Side-chain substitutions in a minibinder against mannose-6-phosphate isomerase

Target, mannose-6-phosphate isomerase from an unclassified Candidatus Melainabacteria: MSKLNELLKLEERPWGGYVILLNEAKYKVKKLIINPKKRFSLQYHNKRNETWTVVKGELKITVDKHEKIYSYGETISVPIGILHRIENIGGDTAEVIEVQTGTYFGEDDIVRLEDDFGRIK

Starting binder, 89 residues: QIDFEDMSDEELEEVVKEARKGKKKKRARIILAAVAGARRQLKKDGDSEEEIRKARRKVARAVLRYLLEYEGEEEDEEDEEFEELLEEQ

The two are predicted to dock like this:
Amino acid sequence: MSKLNELLKLEERPWGGYVILLNEAKYKVKKLIINPKKRFSLQYHNKRNETWTVVKGELKITVDKHEKIYSYGETISVPIGILHRIENIGGDTAEVIEVQTGTYFGEDDIVRLEDDFGRIK
Amino acid sequence: QIDFEDMSDEELEEVVKEARKGKKKKRARIILAAVAGARRQLKKDGDSEEEIRKARRKVARAVLRYLLEYEGEEEDEEDEEFEELLEEQ
């Protein structure tokens, strides 16, 4: 039946977590949940593009050397190979819709340069 | 109540049309942004228009499902009738 039934599981991470909303061969949609004052690693990936749309909260988003605060409804694209990071600068959880497009969405494609949680190795 | 397992194309269109009324514009904007990301890549890859339409529907349904489930408590000035119904519980 529908892939929506597969999307109810929260995947926890040290900075918060995500829920997979759609998982297809060439596109994947997640809802990212970022806990207060947390950020995920400064990273890039080689096989996918990402588009982020803020649904809740205010987030400091780095793409390449550009850093800006984004709020509800604002969208930014992250091309393949470009450094990026999301930081929740607020006191409540923040939420982002992430659309991944490309040929491969495995987490082993992530290259981390800075990580508050020691996951660089 | 929306059946997330078997929403028809017509039901999706109707929900998106309603989302353009008032505070539901926020939902439409988010859905359209997500759809645009997938559409852009599939067009670049040379996928058929039918596959692109299918991807648009799947992405929209997935995003809509979670937006409806996680809709905030932001009050709509037109929700007074709904509040009356809740008081009867």
């Amino acid at each position: 039946m529908s892939k929506l039934n597969e999307l109810l599981k929260l995947e926890e991470r040290p900075w918060g977590g995500y829920v997979i909303l759609l998982n297809e061969a060439k596109y994947k949609v997640k809802k990212l949940i970022i806990n207060p004052k947390k950020r995920f690693s400064l990273q890039y990936h080689n096989k996918r593009n990402e588009t982020w749309t803020v649904v809740k909260g205010e987030l400091k988003i780095t793409v390449d050397k550009h850093e800006k605060i984004y709020s509800y409804g604002e969208t930014i694209s992250v091309p393949i190979g470009i450094l990026h990071r999301i930081e929740n600068i607020g006191g409540d959880t923040a939420e982002v819709i992430e659309v991944q497009t490309g040929t491969y969405f495995g987490e082993d494609d992530i290259v981390r340069l800075e990580d508050d949680f020691g996951r660089i190795k | 109540q929306i059946d997330f397992e078997d929403m028809s194309d017509e039901e999706l269109e109707e929900v998106v049309k309603e989302a353009r009324k008032g505070k539901k514009k926020k939902r439409a904007r988010i859905i359209l942004a997500a759809v645009a990301g997938a559409r852009r890549q599939l067009k670049k890859d040379g996928d058929s228009e039918e596959e692109i339409r299918k991807a648009r529907r799947k992405v929209a349904r997935a995003v809509l499902r979670y937006l409806l489930e996680y809709e905030g408590e932001e009050e709509d000035e037109e929700d007074e009738e709904f509040e009356e119904l809740l008081e009867e519980q």

The site lay mostly on the target's beta strands, with nonpolar Leu21, Leu22, Val29, Val55, Ile97 and Val99 among threonines, tyrosines and charged residues. Two binder helices faced it, the first reaching the target's Tyr72, Asn49 and Thr101, the second its Leu21, Leu22 and Tyr27. Nobody measured binding here: all structures and outcomes came from computational prediction. Substitutions refer to the binder, and each variant was compared with the baseline, the best design up to that point.

1. With p.Leu42Gly and p.Asp45Leu, predicted affinity fell. In helix 1, Leu42 had rested against the target's Lys26 and Tyr27, while Asp45 grazed that lysine. The variant could not be placed reliably. Glycine removes packing and loosens helices, and leucine cannot pair with a charge, so either may have contributed.

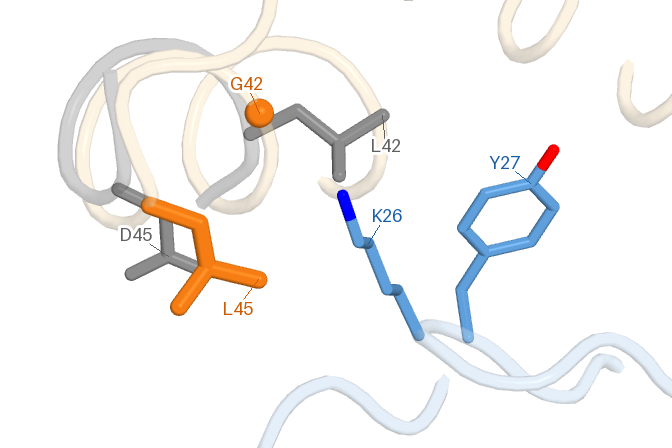
p.Leu42Gly and p.Asp45Leu near target Lys26 and Tyr27, with old side chains gray, new ones orange and target residues blue. These views use one predicted model apiece and draw its polar contacts as dashes; the description keeps to bonds found in a majority of the models.

2. The pair p.Phe4Tyr and p.Ala33Glu was predicted to be harmless. Loop position 4 had no lasting target contact with either ring. In helix 1, Ala33 had brushed the target's Thr53 and Thr75; the longer glutamate lay against Thr75, without evident benefit.

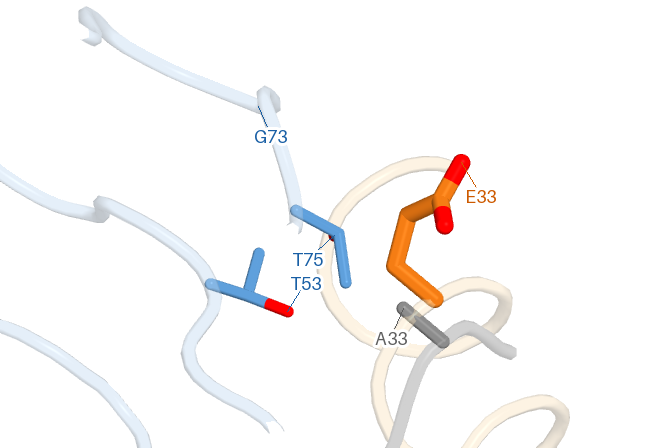
p.Ala33Glu with target Thr53, Gly73 and Thr75.

3. After p.Tyr66Glu, predicted binding was essentially unchanged. This helix 2 position kept its contact with the target's Leu21 and gained a salt bridge to Lys31, but brought a negative charge near the target's Glu6. Binder Gln41 lost its hydrogen bond and Ala62 its packing, so gains and losses may have cancelled.

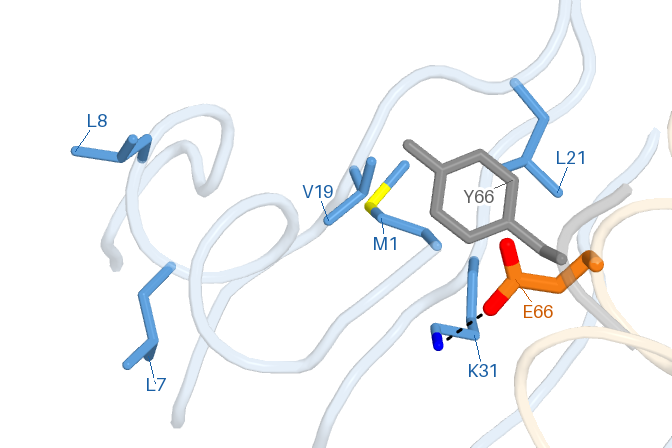
p.Tyr66Glu among target residues including Leu21 and Lys31.

4. Combining p.Ala34Gly and p.Arg40Lys left predicted affinity about level. In helix 1, Ala34 had only skimmed the target's Ile97 and Val99, and glycine skimmed Val99 alone, so there was apparently little to lose. Position 40 stayed off the interface. Elsewhere, binder Asp45 gained a salt bridge to target Lys26, while Ala62 left target Leu21.

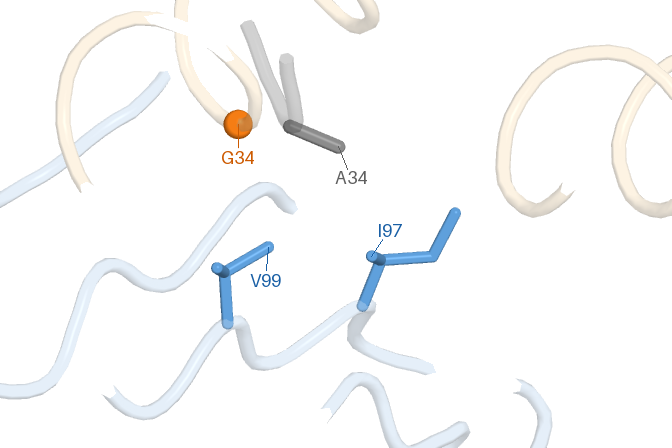
p.Ala34Gly beside target Ile97 and Val99.

5. p.Gln41Ala with p.Ala62Asp was predicted to be very harmful. Gln41, in helix 1, had hydrogen-bonded to the target's Asn49 and touched Thr101; Ala62, in helix 2, had sat against target Leu21. No dependable binding mode emerged. Deleting the amide or putting a charge against leucine could each explain this.

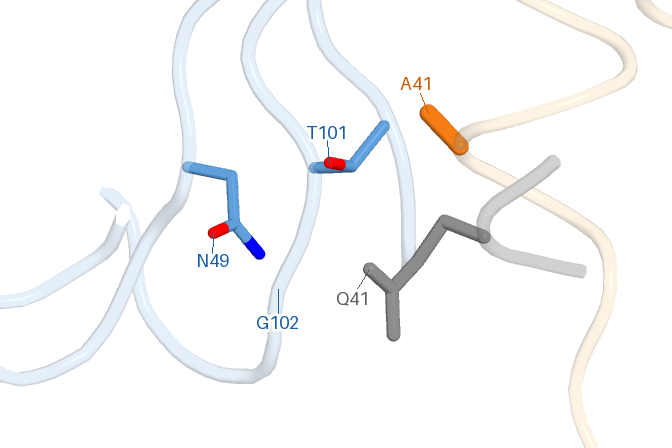
p.Gln41Ala overlaid on the baseline pose, with target Asn49, Thr101 and Gly102.

6. Predicted binding held steady with p.Lys26Ser. The binder's Lys26, in helix 1, had leaned on the target's Tyr72. Serine kept that contact and added a hydrogen bond, suggesting that neither length nor positive charge was essential.

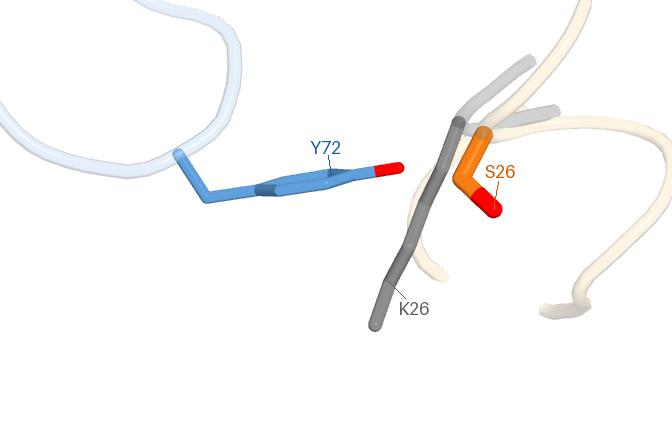
p.Lys26Ser next to target Tyr72.

7. For p.Arg27Leu plus p.Val63Lys, predicted affinity fell sharply. Arg27, in helix 1, had only grazed the target's Tyr72, as had Val63, in helix 2, the target's Val29 and Ile97. The model found no convincing arrangement. Burying lysine near those nonpolar side chains was a plausible cause, though it was not tested separately.

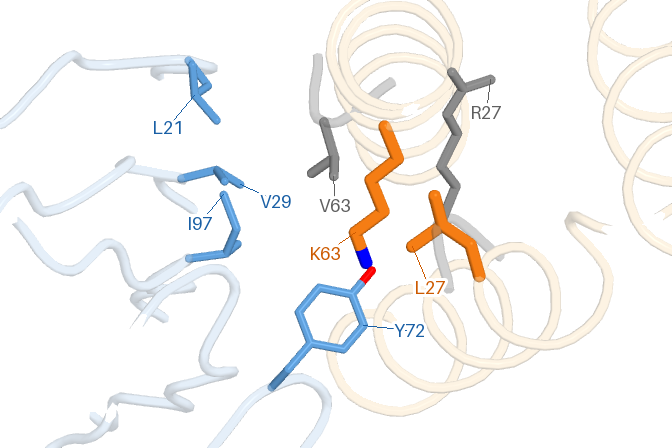
p.Val63Lys and p.Arg27Leu overlaid on the baseline pose, with target Leu21, Val29, Tyr72 and Ile97.

8. p.Gly37Ala together with p.Gln41Asn was predicted to be helpful. Gly37 had hardly reached the target's Thr51 and Thr101, whereas alanine's methyl group settled against Thr51 and Val99. One helical turn along, the shorter amide kept the hydrogen bond to target Asn49 and added one to Thr101. Closer packing, a steadier helix or better hydrogen bonding could have been responsible. Both substitutions entered the baseline.

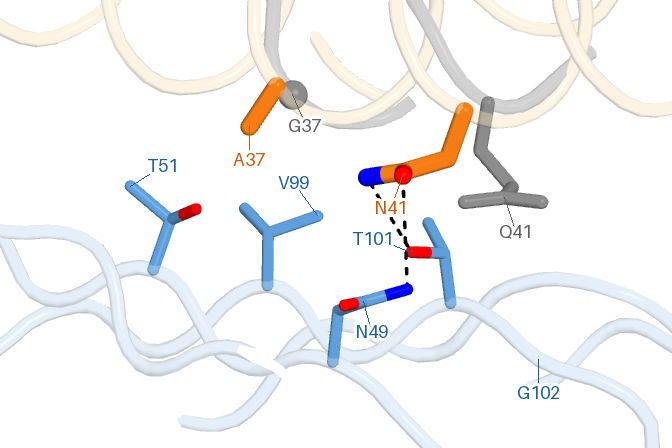
p.Gln41Asn and p.Gly37Ala facing target Asn49, Thr51, Val99 and Thr101.

9. With p.Tyr70Leu and p.Glu71Asp in helix 2, predicted binding was improved. Tyr70 had made only glancing contact with the target's Asn5. Leucine instead met target Val55, previously touched by Glu71, while Asp71 stayed clear. Binder Leu67 also reached Val55, and Asp45 formed a salt bridge with target Lys26. Leucines probably suited the valine better than an acid had. Both substitutions were carried forward.

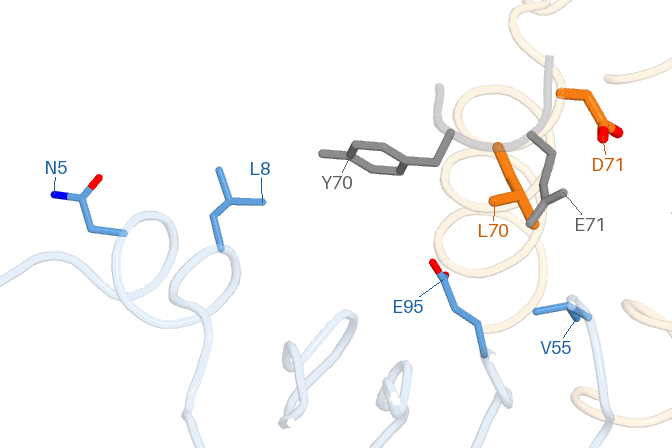
p.Tyr70Leu and p.Glu71Asp with target Asn5, Leu8, Val55 and Glu95.

10. p.Asp45Met made no appreciable difference to predicted affinity. The salt bridge to target Lys26 gave way to methionine packing against that lysine and Gly102, apparently an even trade. The baseline kept aspartate.

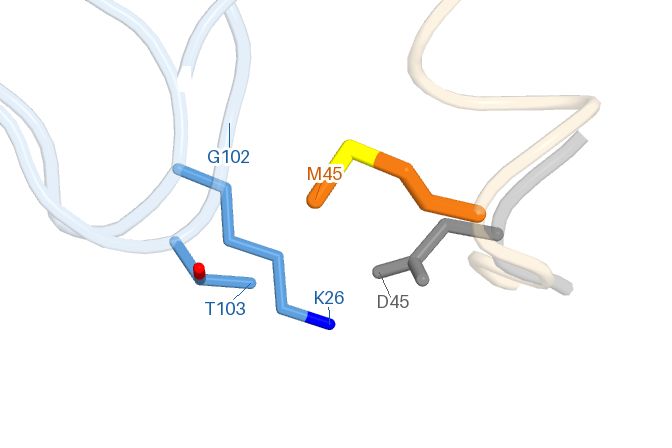
p.Asp45Met near target Lys26, Gly102 and Thr103.

11. Predicted binding was greatly reduced by p.Ala62Phe with p.Tyr66Phe. Ala62 had adjoined the target's Leu21. By now, Tyr66 lay against target Leu21, Lys31, Val55 and Ile97, with a hydrogen bond to Glu95. The variant had no trustworthy placement. A ring at 62 may have been too bulky, and phenylalanine at 66 lacked the hydroxyl for that bond.

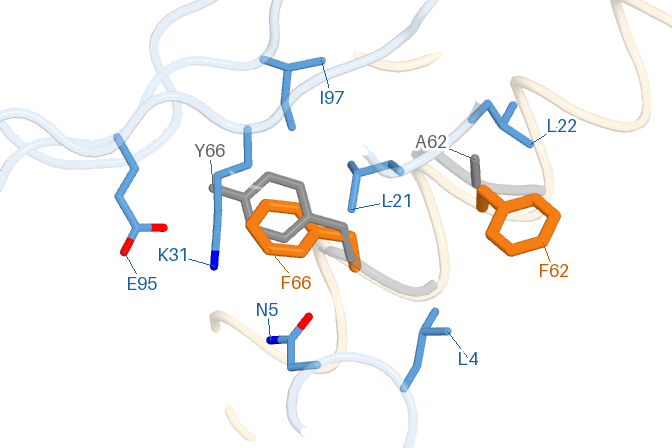
p.Tyr66Phe and p.Ala62Phe among target residues including Leu21, Lys31, Glu95 and Ile97.

12. On its own, p.Tyr66Arg was predicted to be very harmful. The tyrosine's ring packing and bond to target Glu95 were given up, and no reliable complex was found. Arginine may have been repelled by target Lys31. Glutamate had paired with that lysine in variant 3, although on an earlier baseline where tyrosine did less.

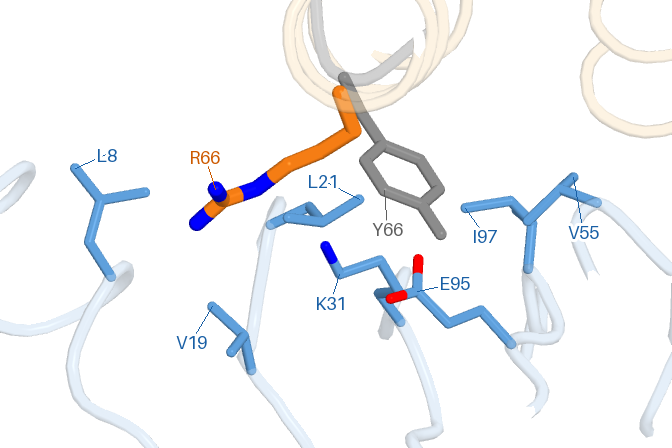
p.Tyr66Arg with target Leu21, Lys31, Val55, Glu95 and Ile97.

13. Under p.Asn41Leu and p.Leu67Tyr, predicted affinity fell steeply. Leu41 kept contact with target Thr101 and touched Asn49, but its side chain could not hydrogen-bond. Position 67 exchanged packing on target Val55 for a hydrogen bond to Tyr72. Binder Ile30, Ala33 and Asp45 all lost contacts, hinting that helix 1 had shifted.

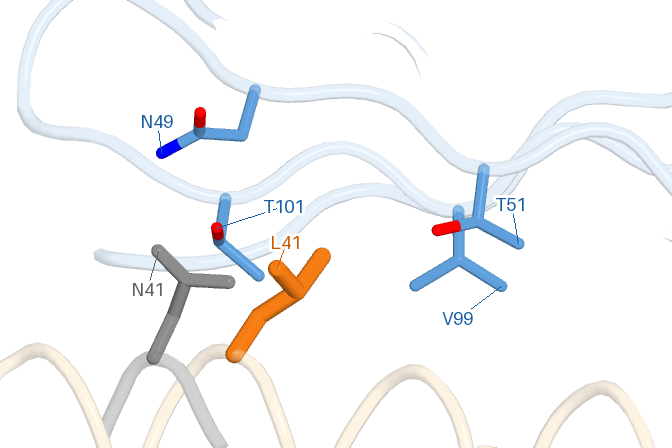
p.Asn41Leu beside target Asn49, Thr51, Val99 and Thr101.

14. Predicted affinity rose with p.Ala34Met. Where alanine had just brushed the target's Val99, methionine spread across Thr51, Trp52, Thr53, Ile97, Glu98 and Val99. Its flexible, nonpolar chain probably filled space that alanine and glycine had left empty, outweighing contacts lost by binder Ile30, Ala37 and Leu42. This became the baseline.

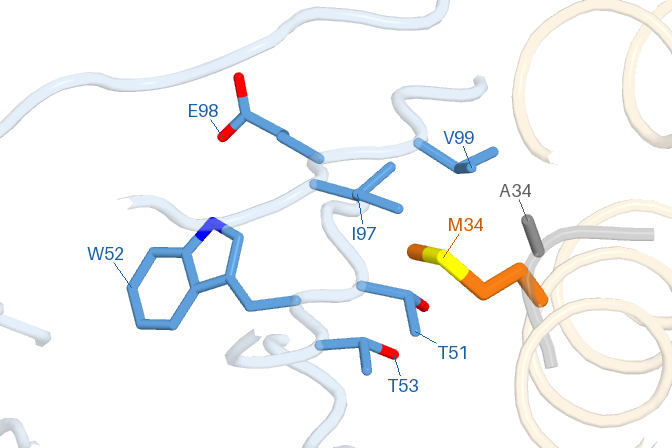
p.Ala34Met with target Thr51, Trp52, Thr53, Ile97, Glu98 and Val99.

15. Introducing p.Ala33Leu and p.Arg61Ile strongly reduced predicted binding. Ala33 had sat against the target's Thr75, whereas leucine only skimmed Gly73 and Thr75. Position 61, in helix 2, made no stable target contact before or after. The contacts did not explain so large a drop, especially as glutamate had been tolerated at 33.

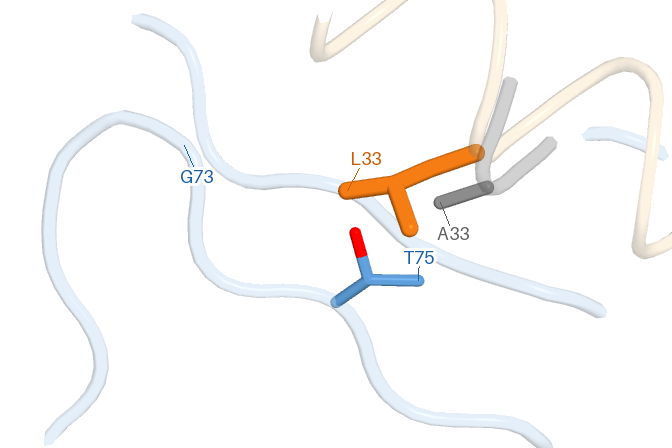
p.Ala33Leu near target Gly73 and Thr75.

16. The combination of p.Ile30Val and p.Glu69Leu was predicted to be very harmful. In helix 1, valine retained the target's Thr53 and Tyr72 but swapped Gly73 for Val55. Position 69, in helix 2, touched target Leu4 either way. Binder Met34 lost its contacts with target Trp52 and Glu98, suggesting poorer seating, though neither substitution could be singled out.

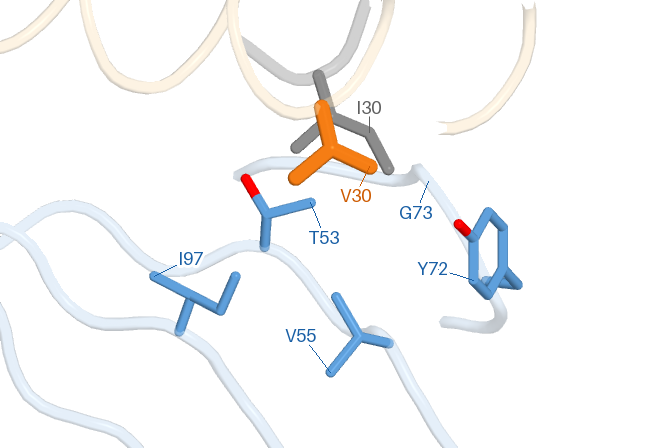
p.Ile30Val with target Thr53, Val55, Tyr72, Gly73 and Ile97.

17. p.Arg39Lys left predicted binding much as before. This helix 1 position kept its positive charge, and neither side chain engaged the target consistently.

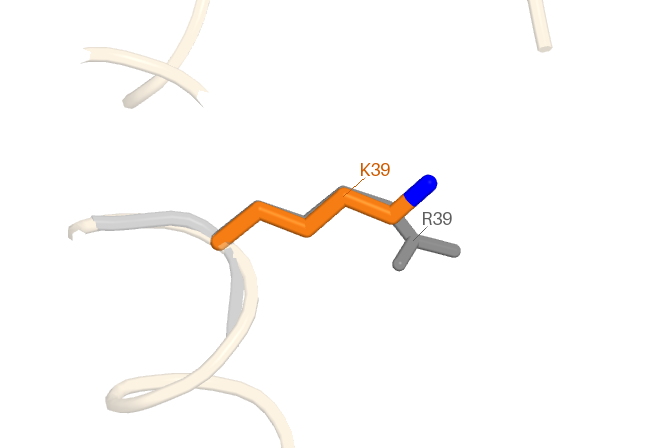
p.Arg39Lys, with no target residue near enough to draw.

18. With p.Lys26Trp, predicted binding was reduced. Tryptophan kept the lysine's contact with target Tyr72 and added Gly73, but binder Met34 lost touch with target Trp52 and Thr53. Since serine had been tolerated, the large ring may have nudged helix 1 away from better packing.

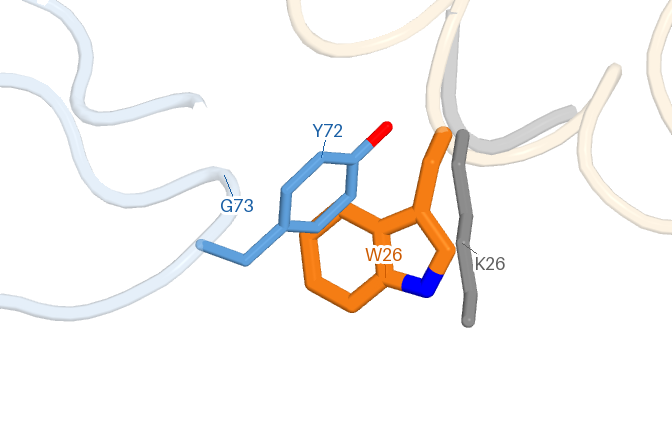
p.Lys26Trp against target Tyr72 and Gly73.

19. When p.Lys26Trp was paired with p.Leu42Tyr, predicted affinity fell drastically. The binder's Lys26 and Leu42 had touched target Tyr72 and Tyr27 respectively; the variant had no credible placement. Tryptophan alone had cost less, so tyrosine at 42 probably added to the damage, perhaps by crowding target Tyr27.

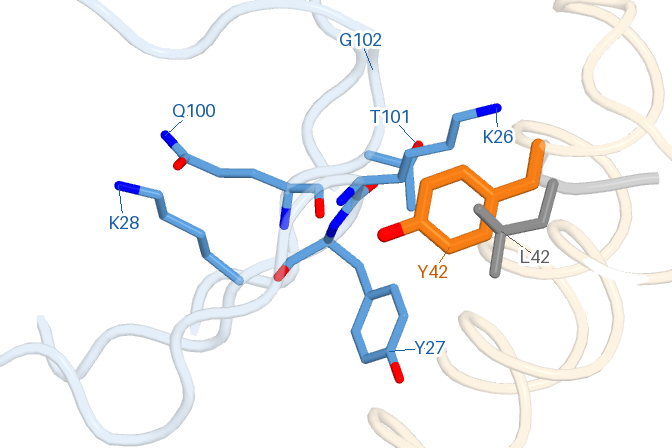
p.Leu42Tyr overlaid on the baseline pose, with target residues including Lys26, Tyr27 and Thr101.

The best design overall was variant 14, carrying p.Ala34Met, p.Gly37Ala, p.Gln41Asn, p.Tyr70Leu and p.Glu71Asp. Its predicted binding was much improved over the start, and its interface was modelled with confidence.

Final binder: QIDFEDMSDEELEEVVKEARKGKKKKRARIILAMVAAARRNLKKDGDSEEEIRKARRKVARAVLRYLLELDGEEEDEEDEEFEELLEEQ

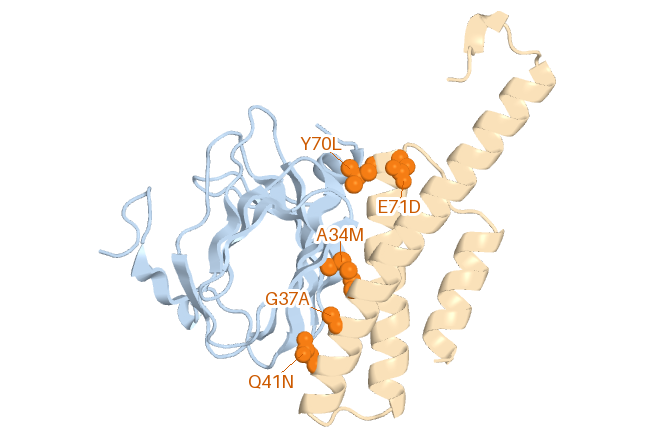
The final complex, with target pale blue, binder pale orange and side chains that differ from the start as orange spheres.

For this target, the predictions favored nonpolar coverage of the strands, with well-placed polar groups alongside. In binder helix 1, that meant a long, flexible methionine at 34 between target Thr53 and Val99, the only gain traced to a single substitution. It was accompanied by Ile30 on target Tyr72, a small Ala37 on Thr51, an amide at 41 by Asn49 and Thr101, and Leu42 on Tyr27.

In helix 2, the favored design put compact Val59, Ala62 and Val63 over target Tyr27, Val29 and Ile97, and Leu67 and Leu70 on target Val55. Binder Tyr66 supplied both a ring for packing and a hydroxyl for target Glu95. Binder Asp47 and Lys58 paired with target Lys26 and Glu24, although neither was varied.

The predictions disfavored arginine at binder position 66 and tryptophan at 26. Paired substitutions argued less certainly against charge at 62 or 63, aromatic rings at 42, 62 or 67, glycine at 42 and losing the amide at 41. An extra contact was not in itself enough to raise predicted affinity, particularly when packing around Met34 was lost in exchange.